Researcher: The target is a SnoaL-like domain-containing protein: MGEHPDCALIRRGYEAFIGGNMDTLAELMTTDVTHHVPGESSISGHHKGREACVQLYRRQYDVTGGTLRVELETLAADGRGHVISVHRCRAEREDRGLDMKEGMFFTIVGGKISDIDECHEDIDASNAFWH

The starting antibody Fv, numbered sequentially along each chain, is: VH: EVQLVESGGGLVQPGGSLRLSCAASGFFLFVNNMHWVRQAPGKGLEWVASIDPLYGTTSYADSVKGRFTISADTSKNTAYLQMNSLRAEDTAVYYCARDERYPPGGYIPFYFVYWGQGTLVTVSS VL: DIQMTQSPSSLSASVGDRVTITCRASQSDRNNYVAWYQQKPGKAPKLLIYSDTNLQSGVPSRFSGSRSGTDFTLTISSLQPEDFATYYCQQYDGGGTWTFGQGTKVELK

Backbone model:
């Protein structure tokens, strides 16, 4: 009794990210993957290519001193290469904290992640934390 | 499976140059730091150089500063150690190594978990 | 600069013995975490202990590490035949420098 293969792929991506395993995460992505981070913070923008995307994730761990935690709550697939997720994101910096939900939109091509877009529960709080 | 393979060692005269290579597989250099550690015959371990490709930062032991240059070509997944103005005291087995940077629950990037088998550099007249 | 002074430089022991190796840092700071490595002749070093006391994956539980101030200790509770090797301590100074102790050779008595 399995979940949809597209959801299974995204779950493996979450497990790699949560474990800090950037090499495994890179292997789950197309070479031309894009990740769009909303807002006006230091991590915001269009991150193009597998190298840039995985380097973004390493920077997120570096900036938070390794305290970044993600708890996956929901996965849903359309069966046509799109997955929506909801997760709770927690992290600490020296003078501030983050604790909110984020929604993610994934496009999958050839069994690999090709595009990532996201929405944050409180974009102003997100901007302040990642500034 | 993580693997590191050093190459480029050999015999060179004092004042000469060599370039060592460390070919990495099972992980990506563009998110992982690389290090060189050497061991003179019958002697202990000595850290030589490190590179963080994400931030473009390098660091060197005082004994090699100004003579050695560490670099990485992330498209080839290979790190390099350019050794110039070689001296007899540079004779050693040279290991490349990778730290473990992103364990669950923390960022503890100070220890060499993966090592190559080493390449011998002999500096002799 | 932090110096790591390791002692003894060598020791002889029998299978089953408790072995203790010490490493002393010249000064302490918050980035002064110590790792321990095992090296057999002709082989690359192998990480045993990281962050003073944590056992690396796949390392037998007879190995342990401890810290008291600037003194760091590697203990092998019951020496096995495969434990005859040279052991190194190592620390990172927080500013981009790694320093090894000079090594301790553990030999069969």

Modeller: All structures and binding effects here are model predictions, and experiments might show otherwise.

Researcher: The first mutant combines heavy-chain D52Y in CDR-H2 with G105A in CDR-H3. The parent sequence has no reliable pose, so neither residue has known contacts. Would you agree that the mutant binds better?

Modeller: I disagree; it is predicted to bind worse. Its placement is also uncertain, and the two mutations' effects cannot be separated.

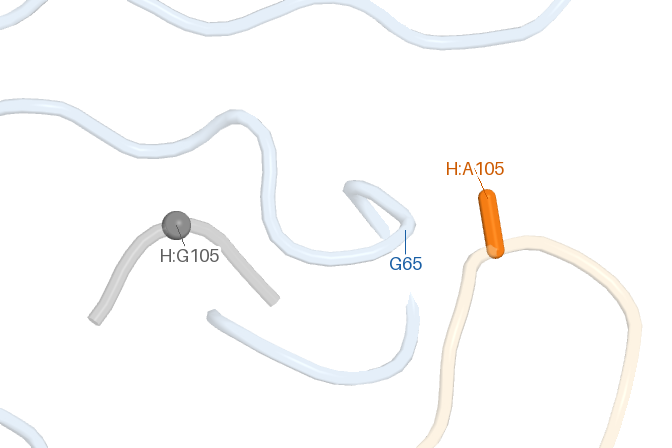
Heavy-chain G105A near target G65, with the old binder laid onto the new pose; close-ups show the old side chain gray, the new one orange and target residues blue. These views use one predicted model apiece and draw its polar contacts as dashes; some don't hold up in repeat predictions, and the text doesn't count them.

Researcher: Heavy-chain V31, in CDR-H1, has no assignable partner either. Following V31E, how does binding compare?

Modeller: It is computed to be worse than the parent's. A charge replaces a small hydrophobic group, but no dependable pose shows why that matters.

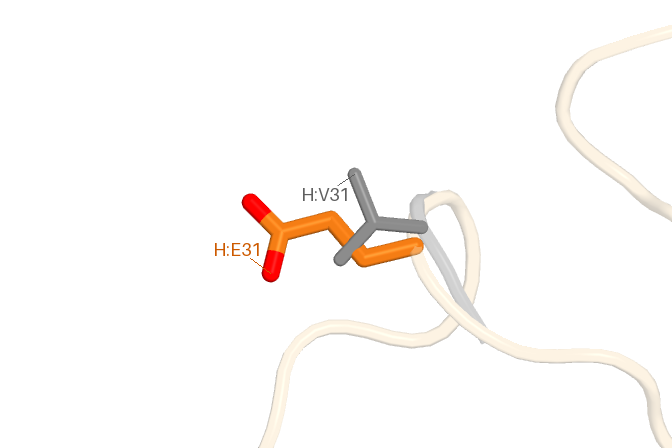
Heavy-chain V31E, with the old binder laid onto the new pose and no target residue close enough to draw.

Researcher: Does heavy-chain L54F, at a CDR-H2 position with undefined contacts, impair binding?

Modeller: Yes, the prediction is impaired binding. The larger, aromatic side chain leaves the docking unresolved.

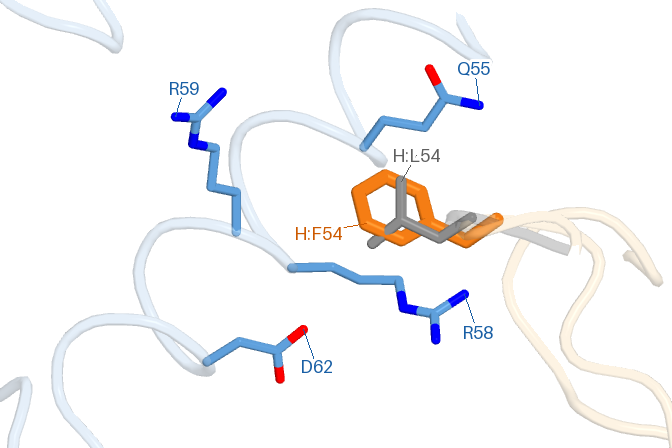
Heavy-chain L54F with target Q55, R58, R59 and D62.

Researcher: Do heavy-chain F30I in CDR-H1 and G105R in CDR-H3, both without established contacts, together give better affinity?

Modeller: No, predicted affinity is poorer. The pose remains uncertain, and either losing the ring or adding a bulky cation could be responsible.

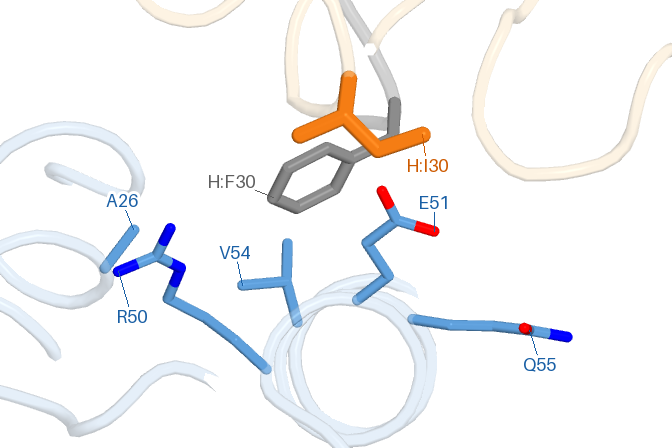
Heavy-chain F30I with target A26, R50, E51, V54 and Q55.

Researcher: Heavy-chain D52 still has no definite partner. Does D52I help, hurt or make no difference?

Modeller: It hurts predicted binding, again without a settled pose. Both mutants that remove this carboxylate fare worse, hinting that the charge is useful.

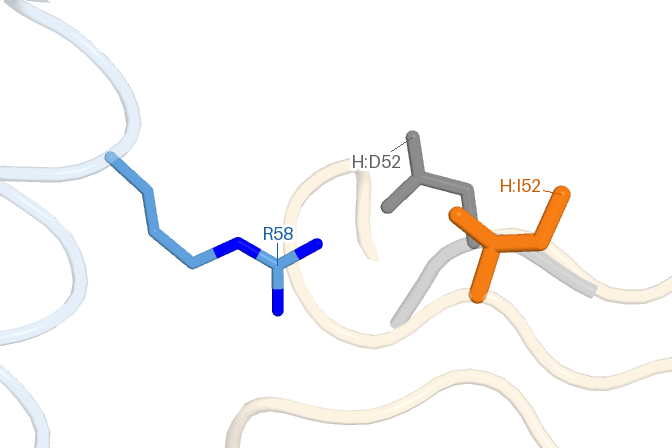
Heavy-chain D52I with target R58.

Researcher: What does heavy-chain L54S do, at that leucine whose contacts are unresolved?

Modeller: It is expected to impair binding. There is no trustworthy pose, but with both phenylalanine and serine faring worse, a medium-sized aliphatic group may suit this position.

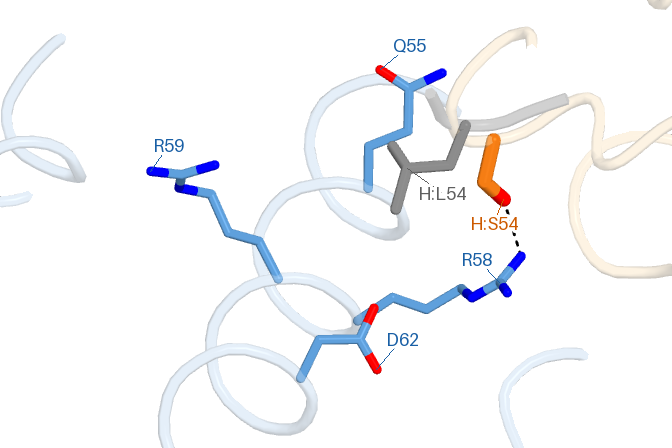
Heavy-chain L54S with target Q55, R58, R59 and D62.

Researcher: Next comes heavy-chain R101W in CDR-H3 with light-chain Y92S in CDR-L3, neither original residue being reliably placed against the target. Would you agree that this mutant binds better?

Modeller: I agree; it is predicted to bind far better, and becomes the parent sequence. A pose emerges with heavy-chain W101 against target G20, M22, R58 and Y61, while light-chain S92 makes no lasting contact. The indole plausibly suits this largely nonpolar patch, where arginine could be repelled by target R58. Still, neither mutation appears alone, so the credit is unresolved.

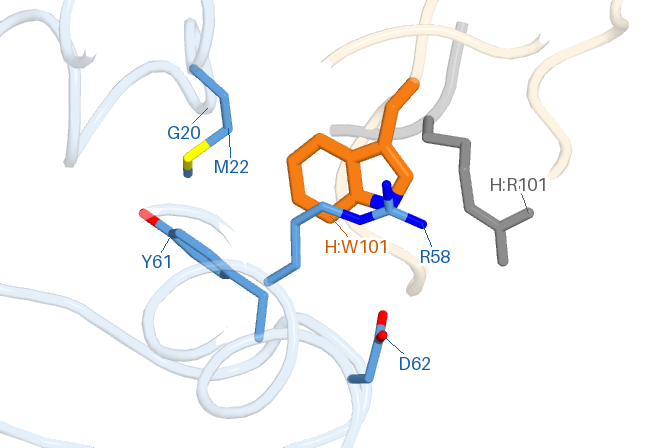
Heavy-chain R101W with target G20, M22, R58, Y61 and D62.

Researcher: In this parent, heavy-chain N32 in CDR-H1 only grazes target D23. Following N32F, how does binding compare?

Modeller: Computed binding is far better, so N32F joins the parent sequence. The ring rests against D23, on a target helix. Broader surface contact probably helps, though this alone may not explain so large a gain.

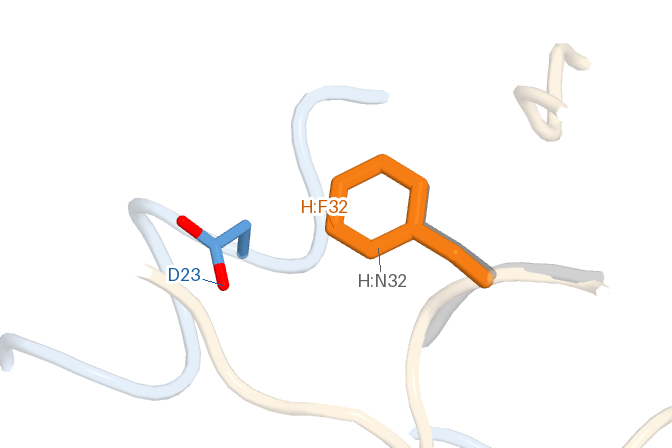
Heavy-chain N32F with target D23.

Researcher: Heavy-chain F110, in CDR-H3, has no persistent contact with the target. Does F110Y impair binding?

Modeller: Yes, predicted binding is severely impaired. The tyrosine makes no lasting contact either, but heavy-chain P104 loses target D62 and G65. The added hydroxyl may disturb how the loop is supported.

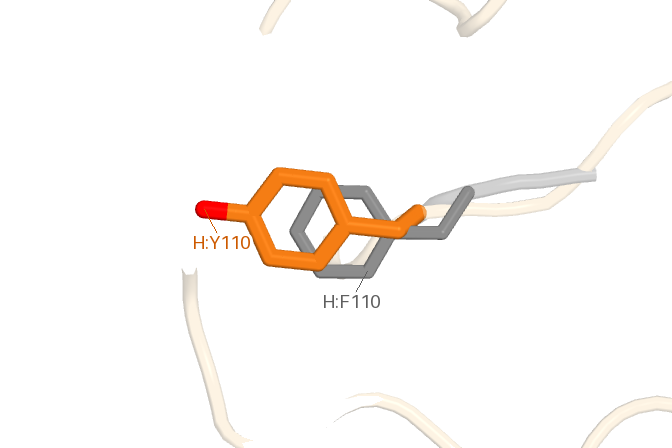
Heavy-chain F110Y, with no target residue close enough to draw.

Researcher: Heavy-chain F28 in CDR-H1 lies against target A26, E27 and R50, with a backbone hydrogen bond to D23. Heavy-chain Y55 in CDR-H2 meets target Q55 and R58. Do F28L and Y55F together give better affinity?

Modeller: No, predicted affinity is far poorer. Heavy-chain L28 keeps the hydrogen bond and its contacts with E27 and R50 but loses A26, while F55 retains both partners. Reduced packing or the missing hydroxyl could contribute; this pair cannot tell us which.

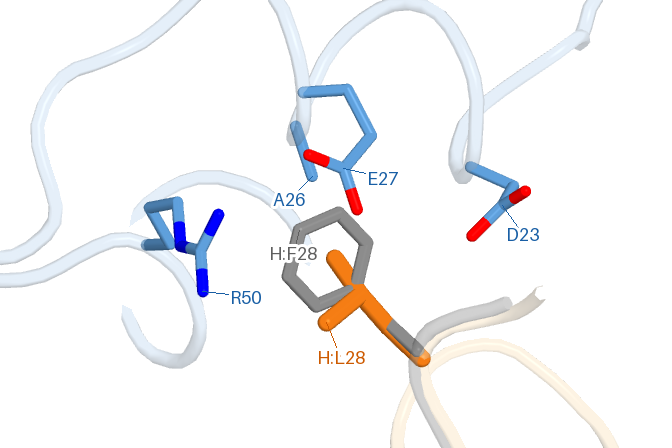
Heavy-chain F28L with target D23, A26, E27 and R50.

Researcher: Take heavy-chain Y55F alone, at the tyrosine touching target Q55 and R58. Helpful, harmful or neutral?

Modeller: Very harmful to modelled binding. The pose shifts, F55 keeps only Q55, and heavy-chain P104 loses target Y61, D62 and G65. The hydroxyl seems to matter beside these polar residues, although no specific hydrogen bond explains it. This mutation could also account for the preceding loss, leaving F28L's effect unknown.

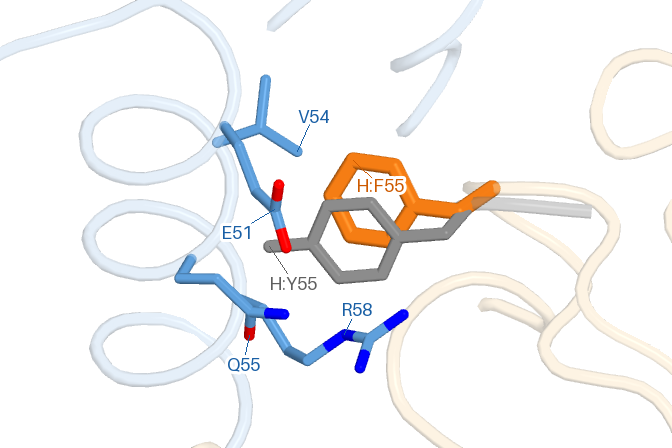
Heavy-chain Y55F with target E51, V54, Q55 and R58, the old binder laid onto the new pose.

Researcher: Heavy-chain P103, in CDR-H3, sits against target G20 and Y61. What does P103F do?

Modeller: It is predicted to weaken binding greatly. The phenylalanine finds no stable partner, heavy-chain W101 loses target Y61, and P104 loses Y61 and D62. Proline's compact, rigid ring probably shapes the loop so its neighbours can reach the target.

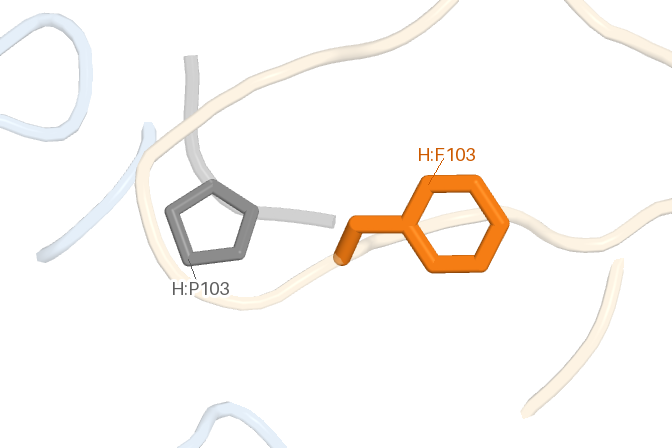
Heavy-chain P103F, with the old binder laid onto the new pose and no target residue close enough to draw.

Researcher: Heavy-chain F30 contacts target R50, E51 and V54, and heavy-chain Y55 contacts Q55 and R58. Would you agree that F30H with Y55N makes a better binder?

Modeller: I disagree; it is computed to bind far worse, and no longer docks convincingly. Smaller, more polar side chains probably cover this target helix less well, though either mutation could dominate.

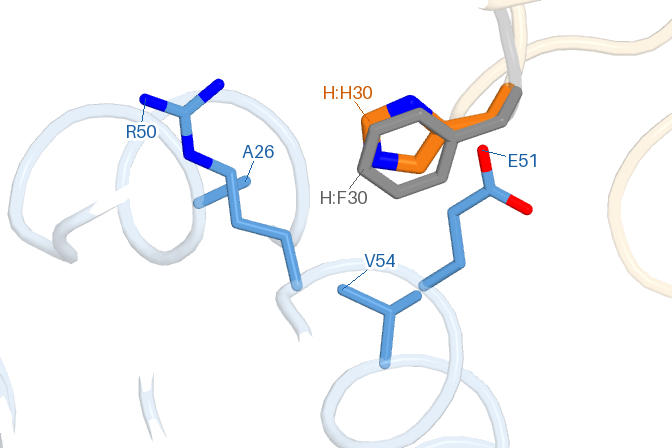
Heavy-chain F30H with target A26, R50, E51 and V54, the mutant laid onto the earlier design's pose.

Researcher: Heavy-chain V113, at the base of CDR-H3, has no regular target contact. Following V113A, how does binding compare?

Modeller: It is expected to be worse than the parent's. Alanine also stays off the target, while heavy-chain P104 loses target G65. A smaller side chain may loosen the loop's support.

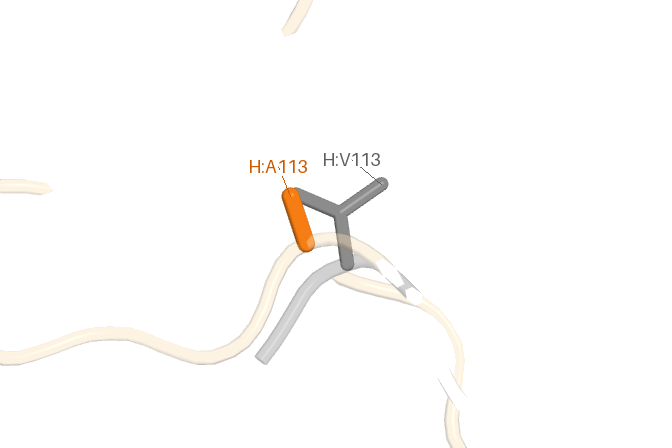
Heavy-chain V113A, with no target residue close enough to draw.

Researcher: Which design is best overall?

Modeller: The one carrying heavy-chain N32F and R101W with light-chain Y92S. It is predicted to bind far better than the start, with moderate confidence in its interface: VH: EVQLVESGGGLVQPGGSLRLSCAASGFFLFVFNMHWVRQAPGKGLEWVASIDPLYGTTSYADSVKGRFTISADTSKNTAYLQMNSLRAEDTAVYYCARDEWYPPGGYIPFYFVYWGQGTLVTVSS VL: DIQMTQSPSSLSASVGDRVTITCRASQSDRNNYVAWYQQKPGKAPKLLIYSDTNLQSGVPSRFSGSRSGTDFTLTISSLQPEDFATYYCQQSDGGGTWTFGQGTKVELK

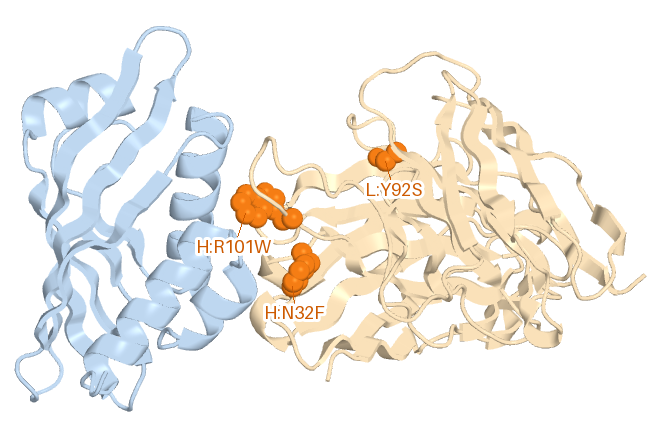
The final complex, with the target pale blue, the binder pale orange and side chains that differ from the start as orange spheres.

Researcher: What does this target want from a binder?

Modeller: The predictions favor a heavy-chain interface rich in rings. In CDR-H1, F28, V31 and F32 cover the target helix carrying M22, D23, A26 and E27, while F30 meets target R50, E51 and V54. In CDR-H3, W101, P103 and P104 together cover target G20, M22, R58, Y61, D62 and the loop glycines G65 and G66.

Along the target helix bearing R58, they favor mixed chemistry. Heavy-chain D52 supplies an acid for a salt bridge to R58, L54 offers aliphatic packing and a backbone hydrogen bond to Q55, and Y55 brings a hydroxyl-bearing ring. Heavy-chain framework T74 adds a hydrogen bond to target E51.

They disfavor replacing heavy-chain V31 with an acid, removing D52's charge or resizing L54, though that evidence comes from mutants without reliable poses. The clearest things to avoid are removing the hydroxyl of heavy-chain Y55, putting a bulky aromatic in place of P103, and disturbing F110 or V113, which appear to support CDR-H3 without holding the target themselves.